# Tuning a nanobody against phosphopantetheine adenylyltransferase

The starting design is a 122-residue nanobody directed at phosphopantetheine adenylyltransferase, an enzyme of coenzyme A biosynthesis. All the structures here are models, and whether a swap strengthens, weakens or preserves binding is a computed prediction rather than a measurement.

Target sequence: MIALYPGSFDPITYGHLDIILRAAKLCEKVIIVIMSNDEKDGTFSYEERKKMIEQCISSLENVEVHIGSGLTIDYALKVNANVLIRGVRAVSDYEYEMQLATTNMALNSDIETLFLMAKPEYSFLSSSAAKAIAKNGGDLSYFVPDNVAKKLYKKYRQG

Starting nanobody: QVQLVETGGGLVQAGGSLRLSCAASGNMSSFYIVGWYRQAPGKQRELVAAIISDGIIKYADSVQGRFTISRDNAKNAVYLQMNSLTPEDTAVYFCNAQEPIGGDHDNEEIYWGQGTQVTVSS

In silico complex, binder last:
Amino acid sequence: MIALYPGSFDPITYGHLDIILRAAKLCEKVIIVIMSNDEKDGTFSYEERKKMIEQCISSLENVEVHIGSGLTIDYALKVNANVLIRGVRAVSDYEYEMQLATTNMALNSDIETLFLMAKPEYSFLSSSAAKAIAKNGGDLSYFVPDNVAKKLYKKYRQG
Amino acid sequence: QVQLVETGGGLVQAGGSLRLSCAASGNMSSFYIVGWYRQAPGKQRELVAAIISDGIIKYADSVQGRFTISRDNAKNAVYLQMNSLTPEDTAVYFCNAQEPIGGDHDNEEIYWGQGTQVTVSS
């Protein structure tokens, strides 16, 4: 089973990393895909995001990081993925993720979406929260890995 | 636009108690996470306590058992009861709220209050 894990990863957090590690135990291969969009003003470039993720997963033999464009379902077909992985933290995530999964199934019924429930200790984590903490001189140790924390501190210490 | 306003800070003797309140201009029940952070002079801002929409509560290790976070949706407020205060608890305390925009640890709208000073004298 080849799984695709799509997201912005701007930047990756311990929440995302937990999902990646658990997916890697369940699947033959996990492809993390940074999906590009029309937004010009992401915090990190797609290449910066890719590099940060690769550093976090360097010990995993069955995980790859891609930068993709277009529909997630089309990218899944391109790389022969059978499953989309998404994390769910709470009811609000479930409503959003269920609509997305239903849409993807309507587009191609051969690709399933698997939800991995966030562990309670990661339920308060998000890329947005990590950035907000960094902007306010906060401790990032609970939110992101060290390599990511250094990038965030550098980005917001100058501003 | 959501505004958060903290009240209840002040000066207290070591061993004493304070109750902080945070009032929101928006509907507090719509936030995925509400909570409190604090920042002492020369230190990084740190999480004190948070309530996630499922009712899961997170406390920093340094305050576990002494502080209690609660929310009152009818009053549109979140509270932090601080007991057994020590000088190490001296900081500006900030209310924080997060509203989801997307799923899976991605994007949220993040709101901060202006902060309220808590000073614990020895």
């Amino acid at each position: 089973m080849i799984a695709l894990y799509p997201g912005s990863f701007d930047p990756i957090t311990y929440g995302h990393l937990d999902i990646i590690l658990r997916a890697a135990k369940l699947c033959e291969k996990v492809i993390i895909v940074i999906m590009s969009n029309d937004e010009k003003d992401g915090t990190f470039s797609y290449e910066e995001r890719k590099k940060m993720i690769e550093q976090c997963i360097s010990s995993l033999e069955n995980v790859e990081v891609h930068i993709g464009s277009g529909l997630t379902i089309d990218y899944a077909l391109k790389v022969n993925a059978n499953v989309l992985i998404r994390g769910v933290r709470a009811v609000s995530d479930y409503e959003y993720e269920m609509q997305l999964a239903t849409t993807n199934m309507a587009l191609n019924s051969d690709i399933e979406t698997l939800f991995l429930m966030a562990k309670p200790e990661y339920s308060f984590l998000s890329s947005s929260a990590a950035k907000a903490i960094a902007k306010n001189g906060g401790d990032l140790s609970y939110f992101v890995p060290d390599n990511v924390a250094k990038k965030l501190y550098k980005k917001y210490r100058q501003g | 636009q959501v505004q958060l306003v903290e009240t209840g800070g002040g000066l207290v003797q070591a061993g004493g108690s304070l109750r902080l309140s945070c009032a929101a201009s928006g509907n507090m029940s719509s936030f995925y996470i509400v909570g409190w952070y604090r920042q002492a002079p020369g230190k990084q801002r740190e999480l004190v306590a948070a309530i996630i929409s499922d009712g899961i509560i997170k406390y920093a290790d340094s305050v576990q058992g002494r502080f209690t976070i609660s929310r009152d949706n009818a009053k549109n407020a979140v509270y932090l009861q601080m007991n057994s205060l020590t000088p190490e608890d001296t900081a500006v305390y900030f209310c924080n709220a997060q509203e989801p925009i997307g799923g899976d640890h991605d994007n949220e709208e993040i709101y901060w209050g202006q902060g309220t000073q808590v000073t614990v004298s020895s």

Numbering runs sequentially along each chain, with no antibody scheme. The nanobody's CDR3 makes most of the polar contacts, reaching from target Tyr5 and Arg86 across to the Ser126–Ser128 stretch. CDR1 and CDR2 gather around target Phe124. The framework also takes part, with its Tyr37 and Trp112 against target Ile133, and its Gln44 and Arg45 along target Asn136–Asp139.

Every swap is in the nanobody, and each mutant is built from and compared with the best design so far.

## 1. Ile101 to Asp

Ile101, in CDR3, only grazes target Tyr96. The swap is predicted to be very harmful, and the mutant has no reliable binding pose. So light a contact doesn't explain that, though the isoleucine may help shape the loop.

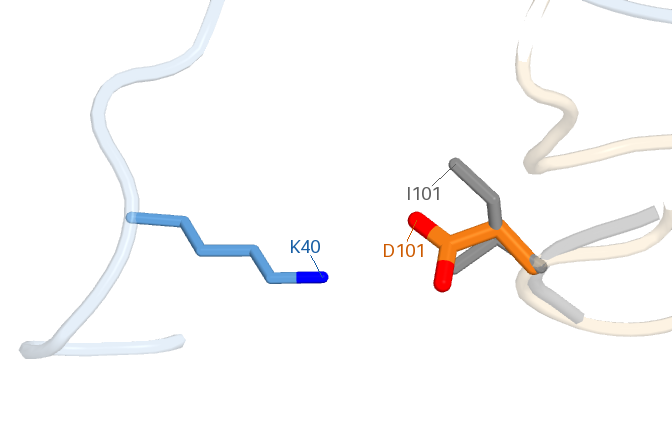
Ile101 to Asp near target Lys40, with the old side chain gray, the new one orange and target residues blue. These views use one predicted model apiece and draw its polar contacts as dashes; the description keeps to bonds found in a majority of the models.

## 2. Asp104 to Glu

Asp104, in CDR3, forms a salt bridge with target Arg86 and hydrogen-bonds to target Tyr5 and the backbone of Gly87. Its own backbone bonds to target His16.

Glutamate is predicted to be harmful, and the model cannot place this mutant with confidence. The charge is unchanged, so the extra methylene probably carries the carboxylate past its partners.

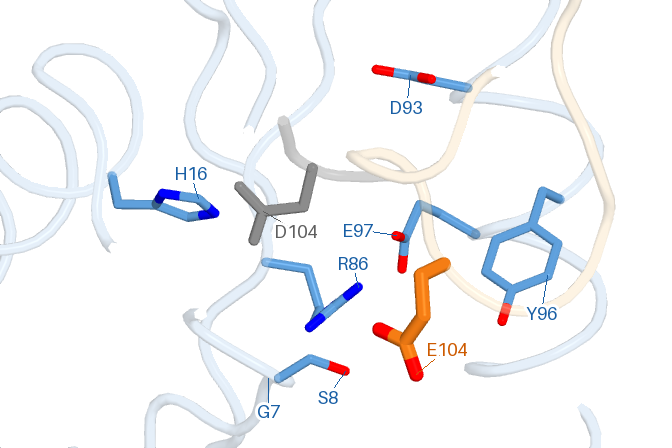
Asp104 to Glu, laid onto the earlier design's pose, with target His16, Arg86 and Glu97 among the residues shown.

## 3. Asp104 to Pro

This swap replaces the same aspartate, the partner of target Tyr5, Arg86 and Gly87. The prediction is that it is very harmful, again with no dependable pose. Proline removes the carboxylate and the backbone NH while restricting the loop's shape. Together with glutamate, it suggests that the site needs both the charge and the geometry of aspartate.

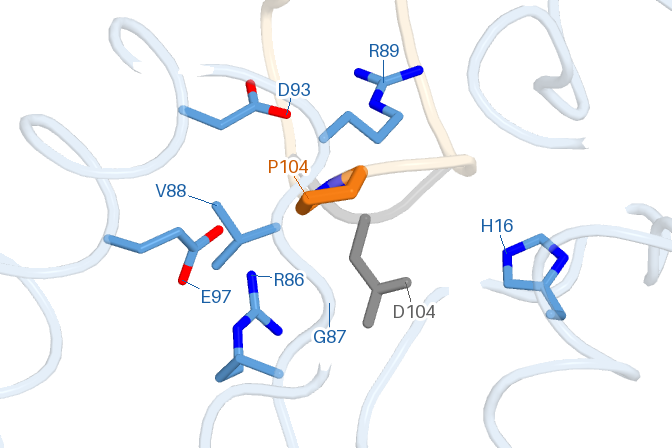
Asp104 to Pro, with target His16, Arg86, Gly87 and their neighbors.

## 4. Ile52 to Thr

Ile52, in CDR2, rests against target Ser123 and Phe124. Threonine is predicted to be helpful, so this mutant becomes the best design so far.

Thr52 keeps only the Phe124 contact, and nanobody Tyr32 loses its hydrogen bond to the backbone of target Ser123. A smaller, more polar side chain might sit more easily here, but the contacts don't account for the gain.

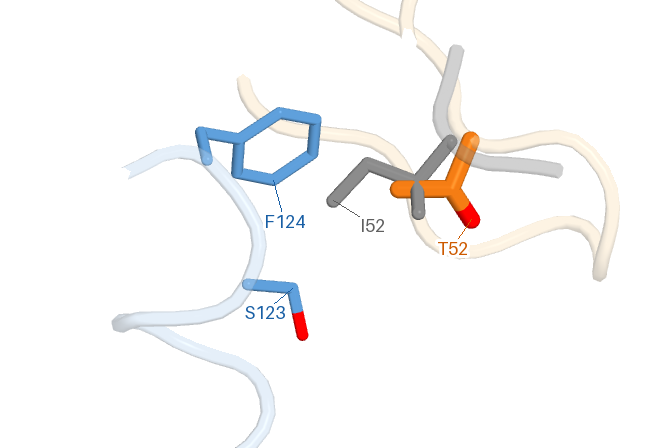
Ile52 to Thr beside target Ser123 and Phe124.

## 5. Tyr32 to Leu

Tyr32, in CDR1, lies against target Arg89 and Ala90. Leucine is predicted to be harmful, and the tyrosine stays.

Leu32 touches the same two residues, while the backbone of nanobody Asp104 trades its bond to target His16 for bonds to Arg89 and Glu97. A flat ring may cover the arginine better than a branched chain does, although the contacts leave that open.

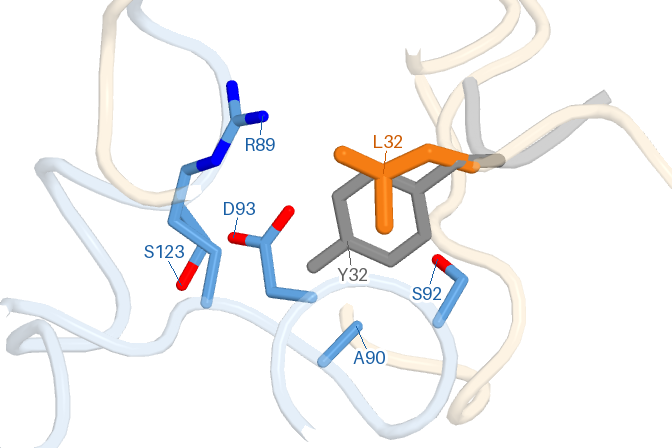
Tyr32 to Leu, with target Arg89, Ala90 and nearby residues.

## 6. Thr52 to Lys and Asn107 to Ser

Thr52 touches target Phe124, and Asn107 in CDR3 just brushes target Ser128. The pair is predicted to be harmless but no improvement, so neither swap is kept.

Lys52 lies along target Ser123 and Phe124 and hydrogen-bonds to Ser123 and the backbone of Arg89. Ser107 remains peripheral. Elsewhere, nanobody Tyr32 regains its bond to target Ser123, but nanobody Gln44 and His105 let go of target Tyr153 and Tyr122, respectively. The gains and losses may simply cancel.

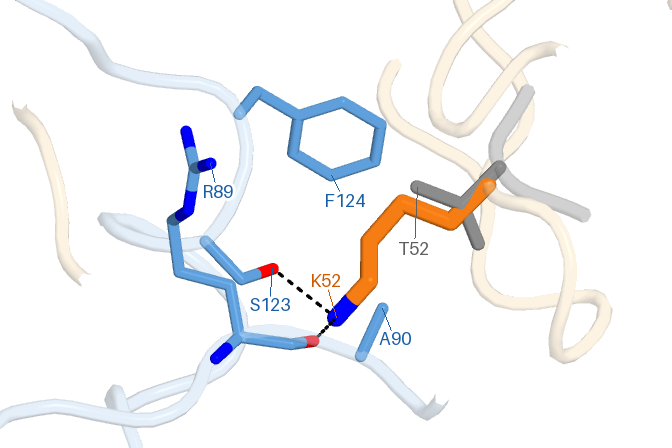
Thr52 to Lys, with target Arg89, Ala90, Ser123 and Phe124.

## 7. Gly103 to Asp and Ile110 to Arg

Both positions are in CDR3. Gly103 is in faint contact with target Arg86, Asp93, Tyr96 and Glu97, while Ile110 leans on target Ser128, Ala129 and Ala132.

Together the swaps are predicted to be very harmful, and no credible pose emerges. Asp103 would bring a negative charge near two target carboxylates, and Arg110 would put a long, charged chain on a largely nonpolar patch. Either could be responsible.

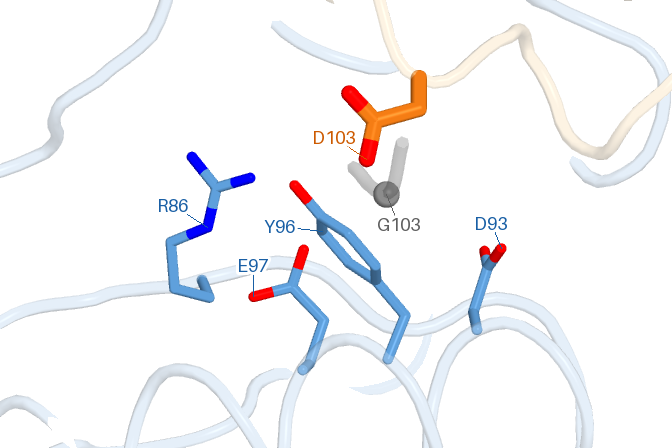
Gly103 to Asp, laid onto the earlier design's pose, with target Arg86, Asp93, Tyr96 and Glu97.

## 8. Ile33 to Trp and Thr52 to Asp

Ile33 in CDR1 and Thr52 in CDR2 both contact target Phe124. This combination is predicted to be very harmful and leaves the binding pose uncertain. Tryptophan may crowd the target's ring, and a carboxylate is a poor partner for it, but the two effects can't be separated.

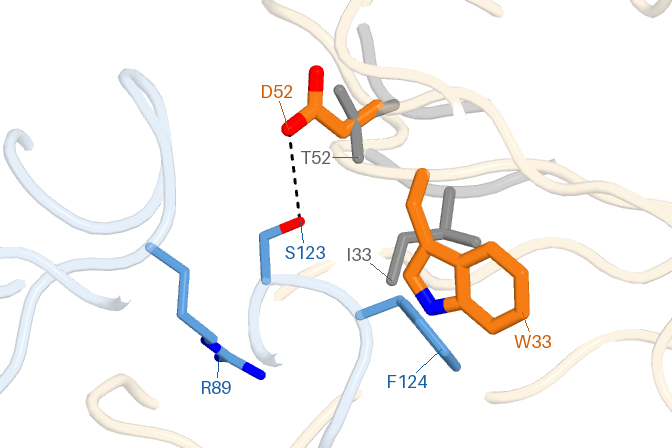
Ile33 to Trp and Thr52 to Asp, with target Arg89, Ser123 and Phe124.

## 9. Gly103 to Ser

Here Gly103, which skims target Arg86, Asp93, Tyr96 and Glu97, changes alone. Even serine is predicted to be harmful.

Ser103 still grazes three of those residues, loses Tyr96 and adds no hydrogen bond to the target. The loop may need glycine's backbone freedom or its lack of bulk, which would also fit the result for the Asp103 double mutant.

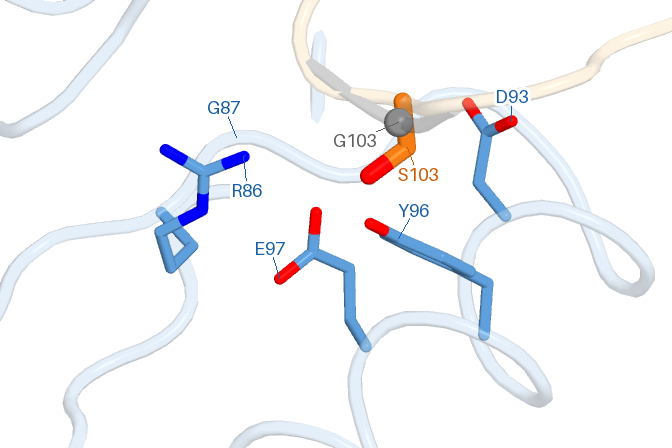
Gly103 to Ser among target Arg86, Gly87, Asp93, Tyr96 and Glu97.

## 10. Gly102 to Asp

The neighboring CDR3 glycine, Gly102, makes only slight contact with target Asp93 and Tyr96. Aspartate is predicted to be helpful and joins Thr52 in the best design so far.

Asp102 now packs against target Tyr96. Nanobody Asp106 gains a hydrogen bond to the backbone of target Phe9 and loses one from its own backbone to Ser128. The added packing, and perhaps a less floppy loop, seem to outweigh having the like charge of target Glu97 nearby.

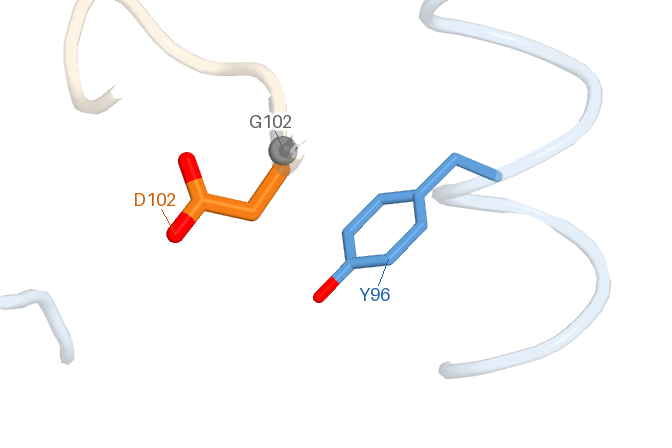
Gly102 to Asp next to target Tyr96.

## 11. Glu108 to Asp and Ile110 to Val

Glu108, in CDR3, forms a salt bridge with target Arg89, hydrogen-bonds to Ser126 and uses its backbone to bond to Ser128. Ile110 covers target Ser128, Ala129 and Ala132. Shortening both is predicted to be helpful, and both swaps are carried forward.

Asp108 keeps all of the glutamate's contacts, while Val110 gives up only Ala129. Nanobody Pro100 now meets target Arg89 and Asp93, and the backbone of nanobody Asp104 switches from target His16 to Arg89. Shorter side chains may let the loop settle closer, though neither swap can be credited alone.

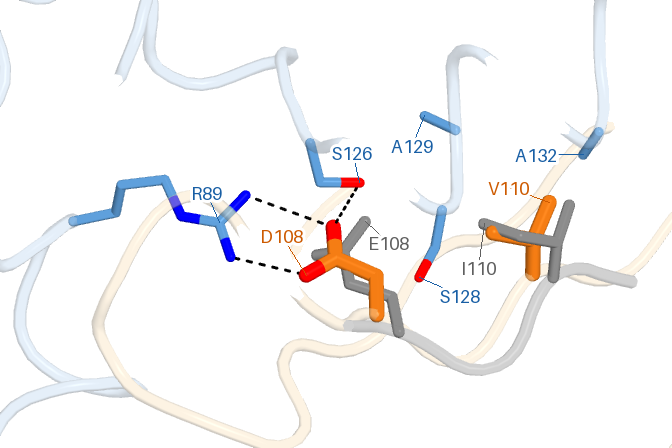
Glu108 to Asp and Ile110 to Val, with target Arg89, Ser126, Ser128, Ala129 and Ala132.

## 12. Asn107 to Gly

Asn107 has only glancing contact with target Ser8 and Ser128. Removing its side chain is predicted to be harmful.

Gly107 still brushes target Ser128, but other CDR3 contacts disappear: Asp102 on target Tyr96, Asp106 on target Ser8, and the salt bridge from Asp104 to target Arg86. Glycine here probably loosens the loop that positions those residues.

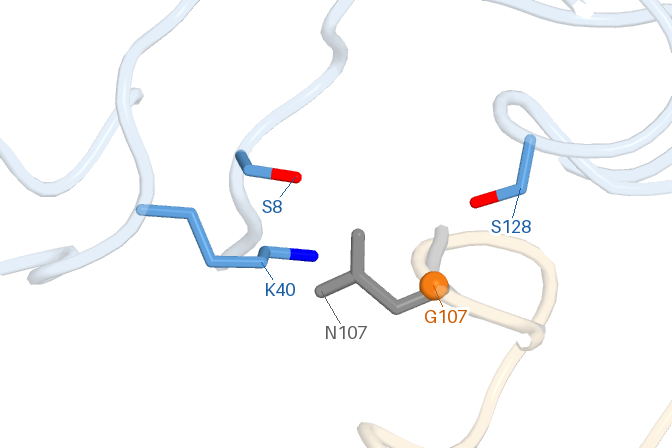
Asn107 to Gly, with target Ser8, Lys40 and Ser128.

## 13. Asp106 to Thr and Asn107 to Leu

Asp106, in CDR3, hydrogen-bonds to target His16 and the backbone of Ser8 and Phe9, and its own backbone pairs with target Ser127 and Ser128. Asn107 sits at the fringe of target Ser8 and Ser128.

The double swap is predicted to be very harmful, with no trustworthy pose. Losing a carboxylate with so many partners is the likelier cause, but the leucine may contribute.

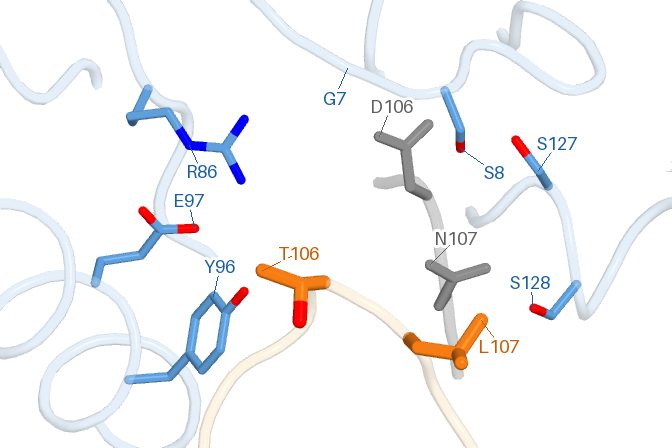
Asp106 to Thr and Asn107 to Leu, laid onto the earlier design's pose, with target Ser8, Ser127, Ser128 and surrounding residues.

## 14. Asp108 to Met

Asp108 holds target Arg89 by a salt bridge and Ser126 by a hydrogen bond. Methionine is predicted to be very harmful.

Met108 retains only the backbone bond to target Ser128, and nanobody Pro100 loses target Arg89 and Asp93. New contacts from nanobody Asp54 and His105 apparently don't compensate. Since glutamate and aspartate both make the salt bridge, the negative charge is probably what this position needs.

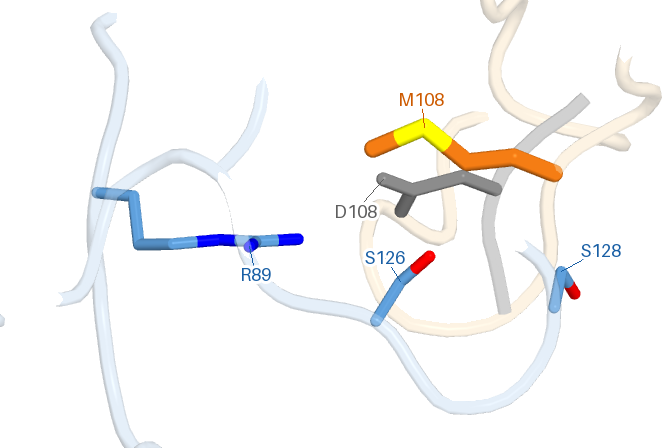
Asp108 to Met, with target Arg89, Ser126 and Ser128.

## 15. Asp102 to Trp and Val110 to Phe

Asp102 lies against target Tyr96, close to Glu97, and Val110 sits on target Ser128 and Ala132. Installing the two aromatics is predicted to be very harmful, and the model finds no convincing pose. One or both rings may be too bulky for the space between CDR3 and the target's helices.

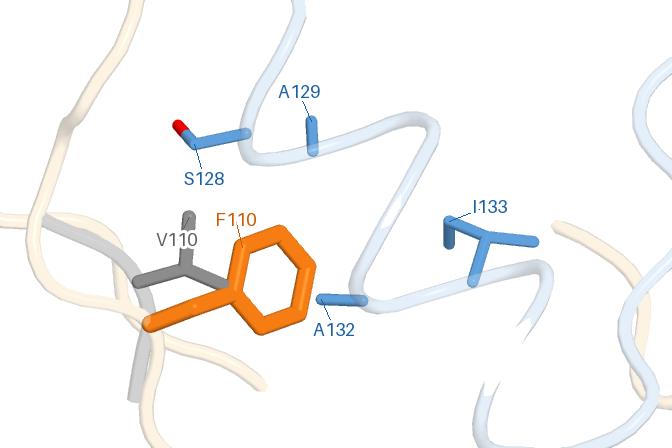
Val110 to Phe against target Ser128, Ala129, Ala132 and Ile133.

## 16. Asn107 to Thr

Asn107 is again the residue changed, at the edge of target Ser8 and Ser128. Threonine is predicted to be harmless, with about the same binding, and it is not kept.

Thr107 grazes target Ser128, nanobody Pro100 loses its target contacts, and the backbone of nanobody Asp104 returns from target Arg89 to His16. A small polar side chain seems sufficient here, consistent with the earlier serine double mutant.

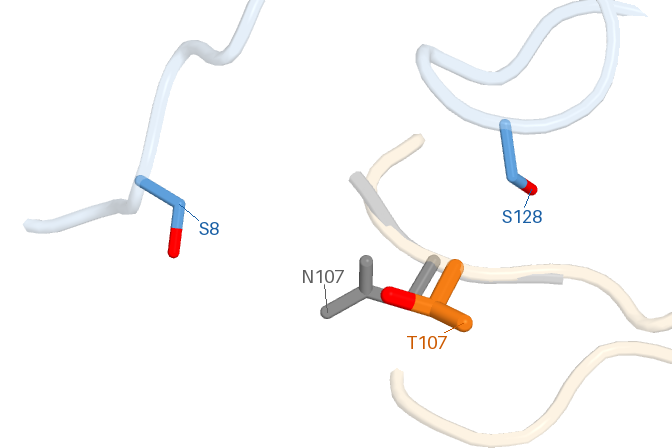
Asn107 to Thr near target Ser8 and Ser128.

## The final design

The best design overall is mutant 11, which carries Ile52 to Thr, Gly102 to Asp, Glu108 to Asp and Ile110 to Val. It is predicted to bind far better than the starting nanobody, and its interface is modelled with confidence.

Final nanobody: QVQLVETGGGLVQAGGSLRLSCAASGNMSSFYIVGWYRQAPGKQRELVAAITSDGIIKYADSVQGRFTISRDNAKNAVYLQMNSLTPEDTAVYFCNAQEPIDGDHDNDEVYWGQGTQVTVSS

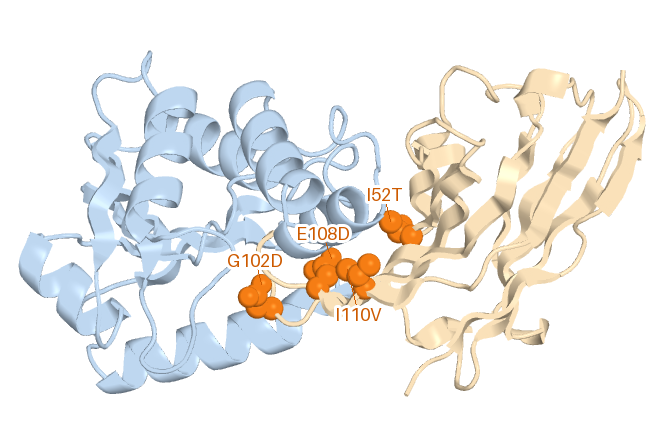
The whole final complex, with the target pale blue, the nanobody pale orange and the side chains that differ from the start as orange spheres.

## What this target wants from a binder

The predictions favor a CDR3 with precisely placed carboxylates. Nanobody Asp104 serves target Tyr5, Arg86 and Gly87, and even glutamate is a poor substitute. Position 108 needs an acid for target Arg89 and Ser126. Asp106, bonded to target Ser8, Phe9 and His16, also looks important, although it was changed only in a pair.

Around those anchors, the models favor Ile101, Asp102, Gly103, a small polar residue at 107 and a compact aliphatic one at 110. Outside CDR3 they favor Tyr32, with Ile33 and Thr52 on target Phe124. His105 and the framework contacts with target Ile133 and Asn136–Asp139 are also part of the final interface, but were never varied.

The predictions argue against removing the anchoring charges, putting aspartate at 101, giving position 103 a side chain or using glycine at 107. Large side chains at 33, 102 and 110 also look risky, though that evidence comes entirely from double swaps.